The target is a 3-hydroxyacyl-ACP dehydratase from Tannerella, an enzyme of fatty acid synthesis; the chain used here may be only one domain of it. The structures and the binding effects in this document all come from computation, not from experiment, and whether any of these designs really binds is unknown.

Target sequence: MLNNTFYTIRKRTDTEGGVDYRVSLNASHVIYEAHFPGNPVTPGVCIIQMVKELVEAYRDTTFLLRTIKNVKFMKVIDPRIVGELTFALNVTTQDDGMTIVSGIVGEGDTIFSKINLIFEEVK

The binder is a minibinder of 88 residues, and it is our first reference.

Starting binder sequence: PSEKAKVLAKILLGDDDFSFDEESFEKAFDKISDALKKGERTIYIKVKFKNKSINPQYFLIFLDAIEYEIKKKFGEAFELEVPFEYED

Predicted starting complex, target first:
């Protein structure tokens, strides 16, 4: 779990198709010491983990990541330069019970990542 | 690259013994490298898992290591499209 250690939720804004979360990154987190010494870069896997945790908070449930439909890491996120991020998430439940999450990770006019994930609710 | 992946596996997945197969890493790296040399910037990697209990985040940690090495070599961003399939 990265919440309140790697990032902190600053604002939640419910939208028509889902939710926007504004988060701040912890540039002093041990992940950034390993990834990479002297050149902190937000790992793509951490972006996906943050999306999972945010959508779990949105739906008040636990998910398993089942499918990565696609993922685009378009710009590097240096936590010393990019202090806050917006996760714009569209969340749809399919007829088979799977949950599709489409997300854009950005700040201002900058887009850092685009993601498309499929989750299965636990229990 | 393996040592950075171990830190991520420990923190994200609680796995203190993680390692990835170096042959599989080199094959994926070469496939992406060849595609980039041809001018492709959207790379498709088809992944099939034998076991539904495998957490796809392990594969993301593996891809993170590849992306880092590719960026070091080529200095370019690229897009990955990774459809997951589970085999029974």
């Amino acid at each position: 779990m990265l919440n309140n250690t790697f990032y902190t939720i600053r604002k939640r804004t419910d939208t028509e198709g889902g939710v926007d979360y504004r988060v701040s990154l912890n540039a002093s987190h041990v992940i950034y010491e390993a990834h990479f010494p002297g050149n902190p870069v937000t790992p793509g896997v951490c972006i996906i983990q943050m999306v999972k945790e945010l959508v779990e908070a949105y739906r008040d449930t636990t998910f398993l990541l089942r499918t990565i439909k696609n993922v685009k890491f378009m710009k590097v996120i240096d936590p010393r330069i990019v202090g806050e991020l917006t996760f714009a998430l569209n969340v749809t439940t399919q007829d088979d019970g799977m949950t599709i999450v489409s997300g854009i990770v950005g700040e201002g006019d900058t887009i850092f990542s685009k993601i498309n994930l499929i989750f299965e609710e636990v229990k | 690259p393996s040592e950075k992946a171990k830190v991520l596996a420990k923190i994200l997945l609680g796995d203190d013994d993680f390692s990835f197969d170096e042959e599989s890493f080199e094959k994926a790296f070469d496939k992406i490298s060849d595609a980039l040399k041809k001018g492709e910037r959207t790379i498709y990697i088809k992944v099939k898992f034998k076991n539904k209990s495998i957490n796809p985040q392990y594969f993301l940690i593996f891809l993170d290591a590849i992306e880092y090495e590719i960026k070091k070599k080529f200095g370019e961003a690229f897009e990955l499209e990774v459809p997951f399939e589970y085999e029974d």

Now, the site. On the target, a helix offers V30, I31 and A34, a loop brings H35, F36 and P43, and a second helix adds V45, I48 and Q49. Beside them runs a strand, from L65 to F73, with greasy residues such as I68 among polar and charged ones such as R66, N70 and K72. The binder meets the helices and the loop with its helix 1 and helix 3, and the strand with its own strand 2. Each mutant is compared with the reference, and a change is carried forward only if the mutant is predicted to be better.

## Mutant 1: E79Q

I'd be much obliged if you could tell me whether E79Q, in the binder's strand 2, improves the predicted affinity for the target.

Result: No, predicted affinity is about steady, and the reference stays as it is. In the reference, E79 packs against the target's K72 and forms a salt bridge with it. Glutamine is about the same size but has no charge, so that salt bridge cannot form. The model gives Q79 no reliable placement, so the contacts cannot say what makes up for it.

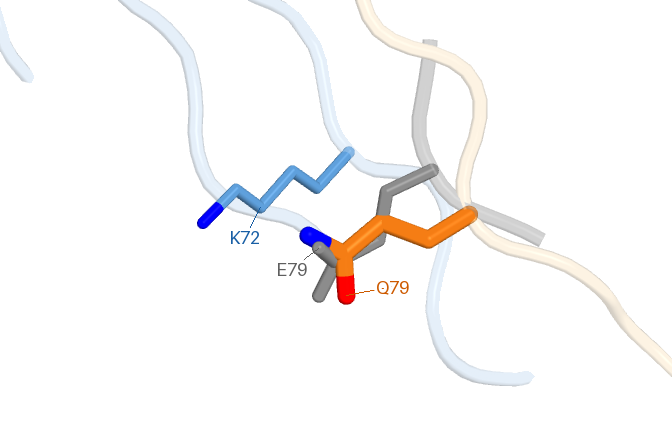
E79Q, with the old side chain in gray, the new one in orange and the target's K72 in blue. Each close-up shows one of several predicted models, with close polar atoms joined by dashes; only those that persist from model to model count as bonds in the text.

## Mutant 2: F84R

What consequence does F84R, further along strand 2, have for the predicted binding of the binder to the target?

Result: Binding is predicted to become weaker, so F84 stays. F84 packs on the target's I68, one greasy side chain against another. Arginine is long and charged, and probably a poor replacement in that spot. Its own position is not modelled with confidence, so this rests on what F84 was doing.

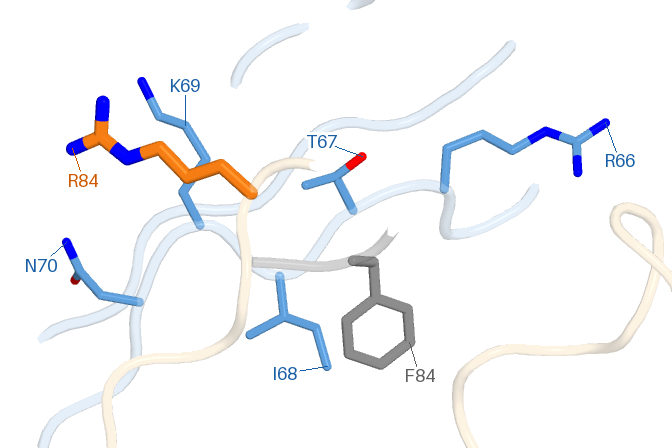
F84R laid onto the earlier design's pose, near the target's R66, T67, I68, K69 and N70.

## Mutant 3: K4F with Y68H

Would K4F in helix 1, together with Y68H in helix 3, be a gain or a loss for binding to the target?

Result: A gain, by prediction, and a plain one. Both changes enter the reference. K4 and Y68 both pack on the target's F36. Afterwards F4 packs on A34 and H35 instead, while H68 stays on F36. An uncharged aromatic ring probably suits A34 better than lysine does. Still, the two changes arrive together, and a few contacts elsewhere are lost, among them E81's hydrogen bond to the target's N70, so neither can claim the credit.

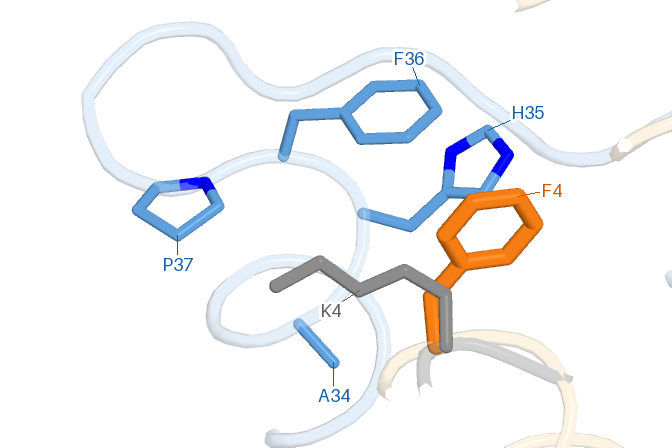
K4F beside the target's A34, H35, F36 and P37.

## Mutant 4: K71R with E79Q

Should I expect K71R in helix 3, paired with E79Q in strand 2, to leave predicted binding to the target intact, or change it?

Result: Change it, for the better, by a plain predicted margin. Both are carried forward. K71 has no lasting contact in the reference, while R71 packs on the target's F36 and V41. E79 only grazes M74, while Q79 packs on it and hydrogen-bonds to its backbone. Arginine's longer side chain may help it reach the loop. E79Q made little difference alone, but that was in an earlier reference with different contacts, so the pair has to share the result.

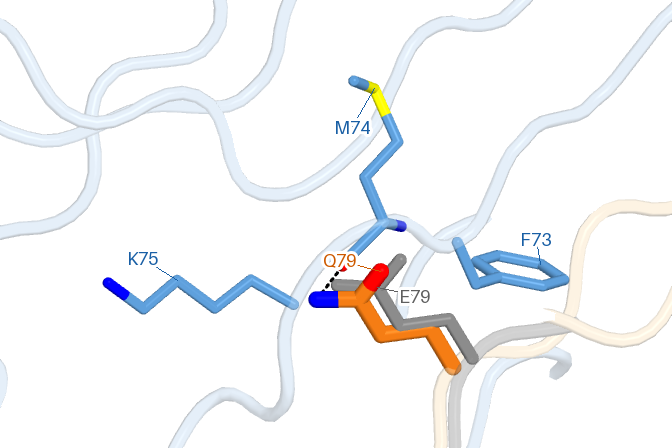
E79Q with the old binder laid onto the new pose, near the target's F73, M74 and K75.

## Mutant 5: L12I

If L12I, in helix 1, were the only difference from the reference, would predicted binding remain the same?

Result: No, it is predicted to increase plainly, and I12 joins the reference. L12 packs on the target's L2, V45 and Q49. I12 keeps V45 and Q49, gives up L2 and picks up C46. Both side chains are greasy and equal in size, so the gain must come from shape or fit. One contact traded for another does not really explain it.

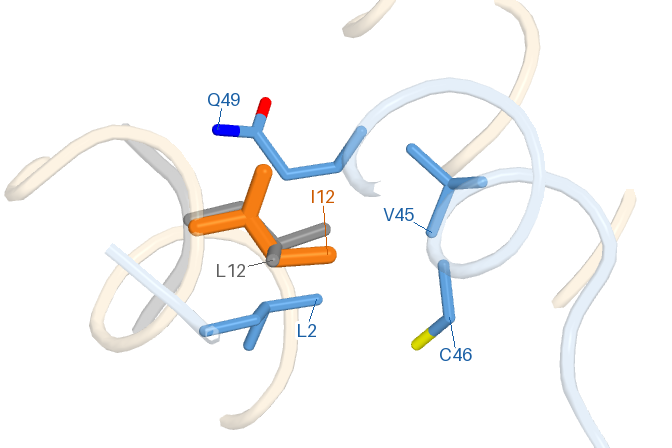
L12I beside the target's L2, V45, C46 and Q49.

## Mutant 6: I66L

Describe the predicted binding consequence of I66L, in helix 3.

Result: Decline. I66 stays. Here is a puzzle for the room: neither I66 nor L66 has a lasting contact with the target. What does change lies elsewhere, where the binder's E81 loses its packing and salt bridge with the target's K72. The cause may be inside the binder, but the contacts do not show it.

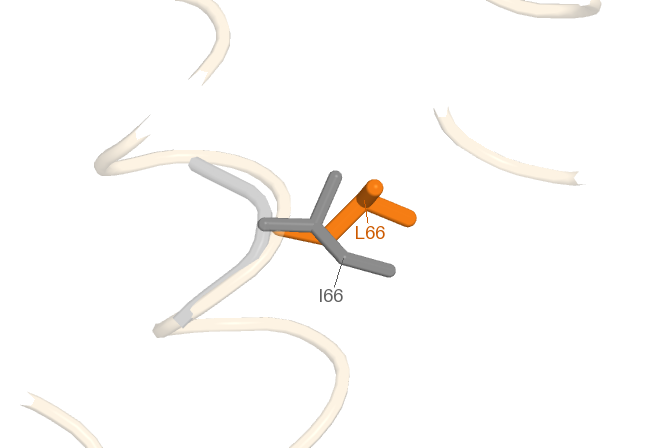
I66L, at a position with no target residue close enough to be drawn.

## Mutant 7: Q57F with E85D

I'd be much obliged if you could tell me whether Q57F in helix 3, along with E85D in strand 2, improves the binder's predicted affinity for the target.

Result: No, predicted affinity drops, and neither change is kept. Q57 makes a hydrogen bond to the target's Q49. F57 packs on five residues, V45, I48, Q49, K52 and L65, yet its side chain cannot hydrogen-bond, which may be part of the cost. D85 only grazes R66 and T67. The whole pose also shifts, so the blame cannot be divided. Notice that more contacts did not mean a better prediction.

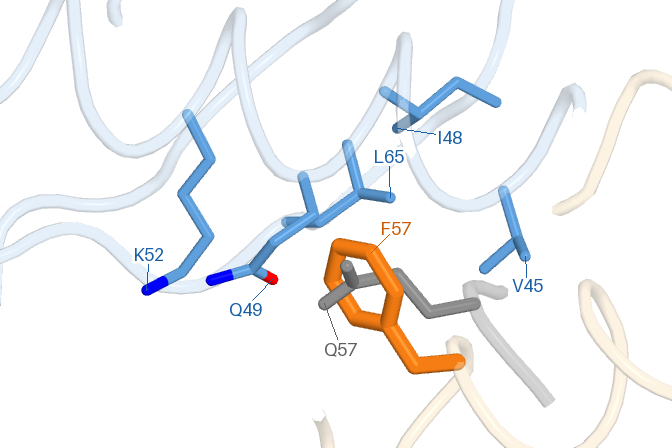
Q57F among the target's V45, I48, Q49, K52 and L65.

## Mutant 8: L8Y with V82I

What consequence do L8Y in helix 1 and V82I in strand 2 have, together, for the predicted binding of the binder to the target?

Result: Binding is predicted to become much weaker. L8 and V82 remain. L8 packs on the target's I31, P43 and V45, while V82 only brushes V71. Tyrosine is bulkier than leucine and carries a polar hydroxyl, so it may not fit among those greasy neighbors. Neither new side chain is placed with confidence, and the changes were not separated.

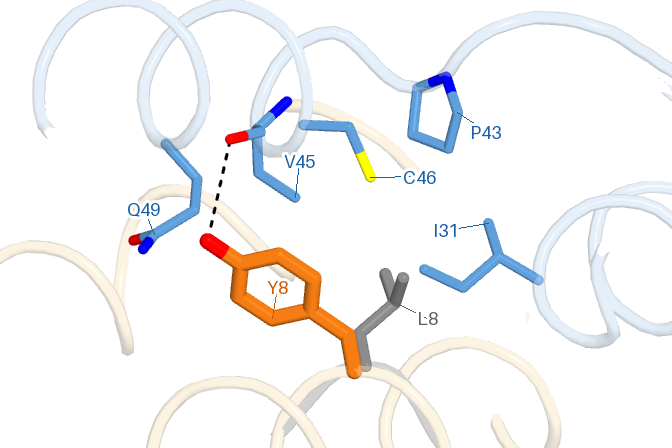
L8Y near the target's I31, P43, V45, C46 and Q49.

## Mutant 9: F4M

We return to helix 1. Would F4M be a gain or a loss for binding to the target?

Result: A loss, by prediction, so F4 stays. F4 packs on the target's A34, H35 and P43. M4 keeps H35 and gains F36, but lets go of A34 and P43. Methionine is greasy too, so greasiness alone seems not to be enough; the flat aromatic ring may matter. Nearby, the binder's D64 also trades its hydrogen bond to the backbone of G44 for one to H35.

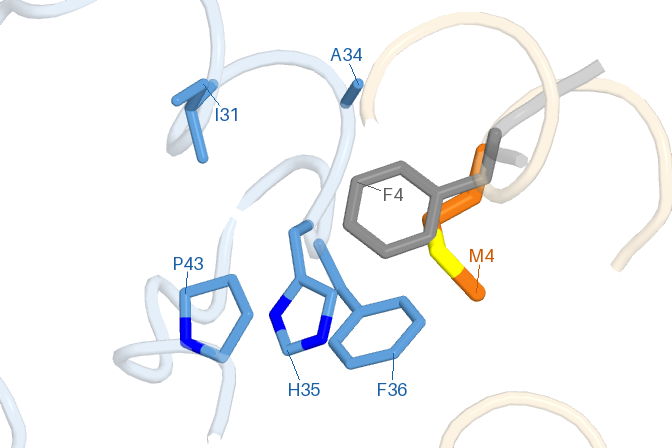
F4M near the target's I31, A34, H35, F36 and P43.

## Mutant 10: F4Y with E81D

Should I expect F4Y, joined by E81D in strand 2, to leave predicted binding to the target intact, or change it?

Result: Change it, for the worse. The reference keeps F4 and E81. Y4 still packs on the target's H35 and P43, gains I31 and hydrogen-bonds to H35, but leaves A34. E81 packs on K72 and forms a salt bridge with it, while the shorter D81 only grazes K69 and N70. Either change could be responsible. What we can say is that a new hydrogen bond at position 4 did not rescue the pair.

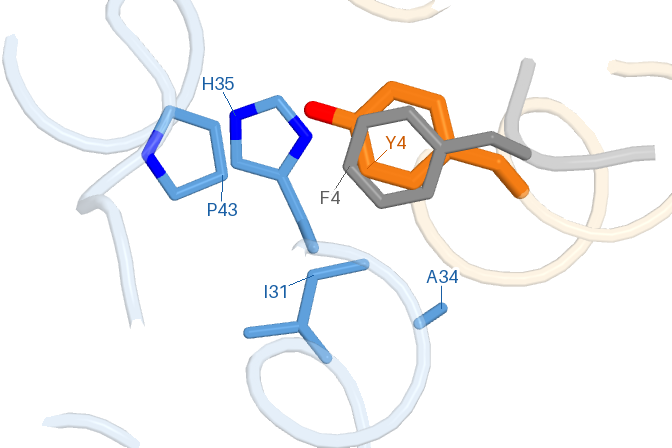
F4Y near the target's I31, A34, H35 and P43.

## Mutant 11: H68L with L80F

If H68L in helix 3 and L80F in strand 2 were the only differences from the reference, would predicted binding remain the same?

Result: No, it is predicted to decrease, and both changes are dropped. H68 packs on the target's H35 and F36 and hydrogen-bonds to H35. L68 keeps the packing, but leucine has no polar group with which to hydrogen-bond, a likely cost. L80 goes from grazing F73 to no lasting contact as F80, and the binder's R71 loses V41. With two changes at once, the share of each is unknown.

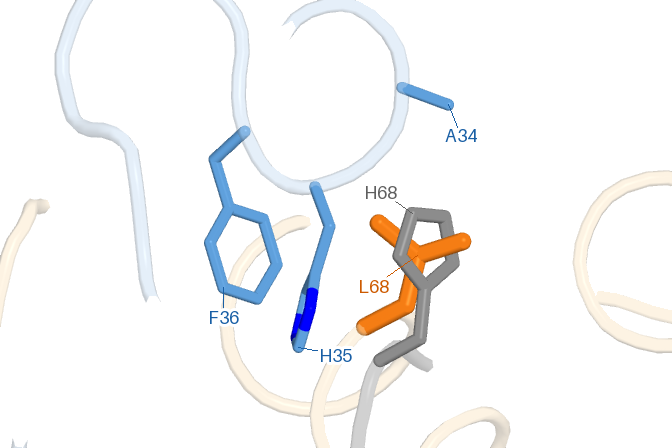
H68L beside the target's A34, H35 and F36.

## Mutant 12: P56F with E81W

Describe the predicted binding consequence of P56F in helix 3 with E81W in strand 2.

Result: Decline, and a large one. P56 and E81 stay. P56 packs on the target's L65 and I68, and E81 packs on K72 with a salt bridge. Both replacements are big aromatics, and perhaps there is too little room for them. Neither is placed reliably, so the model does not show which one does the harm.

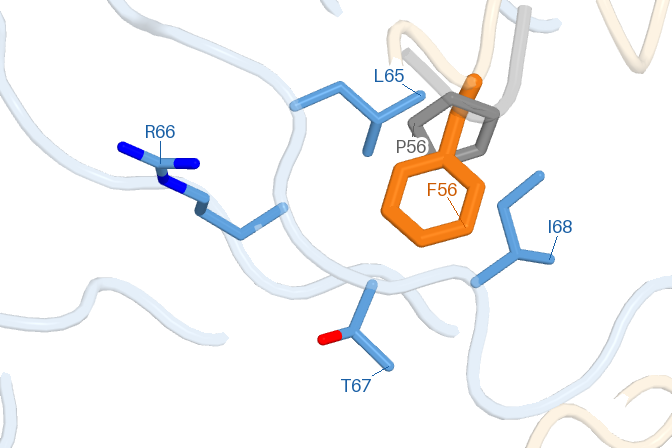
P56F near the target's L65, R66, T67 and I68.

## Mutant 13: E81Y

I'd be much obliged if you could tell me whether E81Y, this time alone, improves the binder's predicted affinity for the target.

Result: No, predicted affinity is about steady, and E81 is retained. The salt bridge with the target's K72 goes, yet Y81 packs on both N70 and K72. The wider packing may offset the lost charge pairing. So a negative charge at 81 does not look essential, and an aromatic ring there is not harmful in itself.

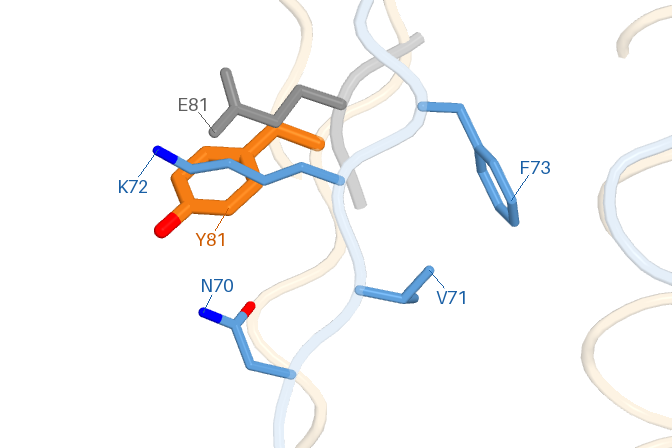
E81Y near the target's N70, V71, K72 and F73.

## Mutant 14: P83Q

What consequence does P83Q, in the middle of strand 2, have for the predicted binding of the binder to the target?

Result: Binding is predicted to become much stronger, and Q83 enters the reference. Yet P83 merely grazes the target's N70, and Q83 merely grazes I68, K69 and N70. Around it, E67 gains a hydrogen bond to H35, L80 packs on F73 and E81 hydrogen-bonds to N70, while E81's salt bridge with K72 and Y86's hydrogen bond to the backbone of R66 are lost. Proline has no backbone N-H to offer a strand and glutamine does, so the strand may simply settle better. The contacts alone do not account for so large an effect.

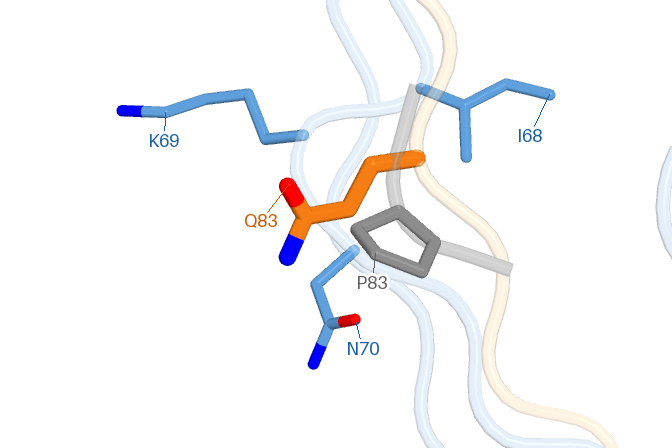
P83Q with the old binder laid onto the new pose, near the target's I68, K69 and N70.

## Mutant 15: V82L

Would V82L, right next door in strand 2, be a gain or a loss for binding to the target?

Result: Neither one, by prediction; it comes out about level, and V82 stays. V82 shares a backbone-to-backbone hydrogen bond with the target's V71, and L82 keeps it. The larger leucine also packs on I68, V71 and F73, while the binder's P56 loses its packing on I68. That loss may cancel the extra packing.

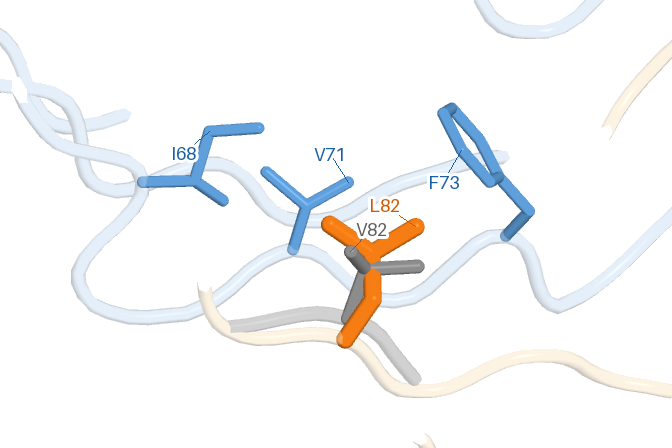
V82L near the target's I68, V71 and F73.

## Mutant 16: I11T with I12L

Should I expect I11T and I12L, neighbors in helix 1, to leave predicted binding to the target intact, or change it?

Result: Leave it about intact, so the reference keeps both isoleucines. I11 packs on the target's H29 and I31; the smaller, more polar T11 holds only I31. L12 packs on V45 and Q49, just as I12 does. Remember that L12I helped earlier, so we might expect the reverse to cost something. If it does, the partner change or the newer reference hides it.

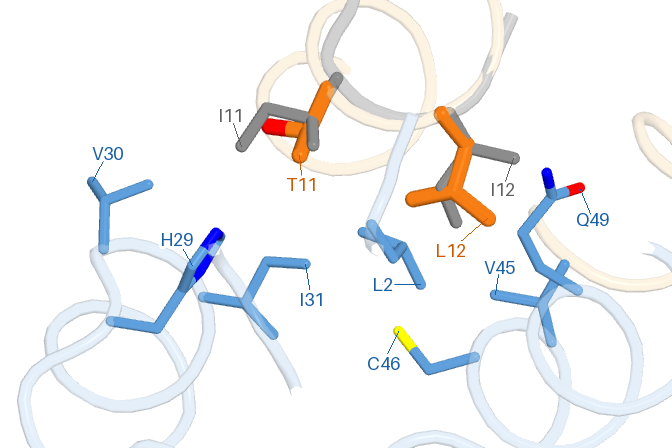
I11T and I12L near the target's L2, H29, V30, I31, V45, C46 and Q49.

## Mutant 17: E76N

If E76N, in a loop of the binder, were the only difference from the reference, would predicted binding remain the same?

Result: No, it is predicted to decrease, and E76 stays. E76 has no lasting contact with the target, whereas N76 packs on N39. Elsewhere, E67 loses its hydrogen bond to H35 and Q79 its packing on M74. Those losses may outweigh the new contact, though why they follow from a loop change is not clear.

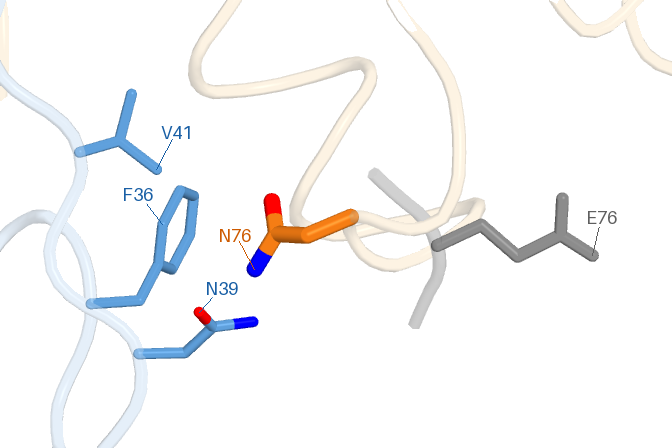
E76N with the old binder laid onto the new pose, near the target's F36, N39 and V41.

## Where the reference ends up

The best design overall is the P83Q mutant, predicted to be far better than the starting binder. It carries K4F, L12I, Y68H, K71R, E79Q and P83Q.

Final binder sequence: PSEFAKVLAKIILGDDDFSFDEESFEKAFDKISDALKKGERTIYIKVKFKNKSINPQYFLIFLDAIEHEIRKKFGEAFQLEVQFEYED

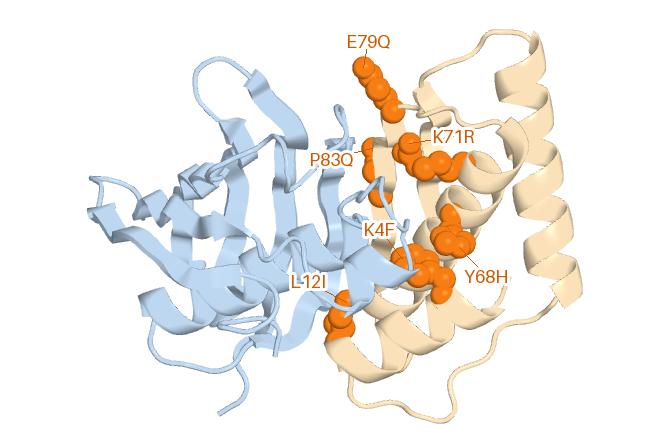
The whole final complex, with the target in pale blue, the binder in pale orange and the side chains that differ from the start as orange spheres.

## What this target wants from a binder

So what do the predictions favor? Against the target's first helix and the loop after it, they favor a greasy helix 1. Position 4 wants phenylalanine: methionine alone looks worse, and tyrosine looks worse in a pair. Leucine at 8 sits among I31, P43 and V45, and tyrosine there belongs to a pair that does badly. Position 12 wants a greasy, branched side chain, with isoleucine ahead of leucine in the one clean comparison.

From helix 3, the predictions favor side chains that can hydrogen-bond at the polar spots: Q57 facing Q49, and H68 facing H35. Their replacements by greasy residues do worse, though always with a second change. R71 packs well on F36 and V41, and arrived in a pair that helped.

Along the strand, F84 should stay greasy against I68, and arginine there is to be avoided. Q83 is much preferred to proline. Position 82 accepts valine or leucine, and position 81 accepts glutamate or tyrosine, so neither looks like the place to seek a large gain.

Finally, be wary of large aromatics in close quarters, of counting contacts as if they were affinity, and of assuming that residues away from the target are free to change. I66 and E76 have no lasting contact with it, yet changing either one is predicted to weaken binding.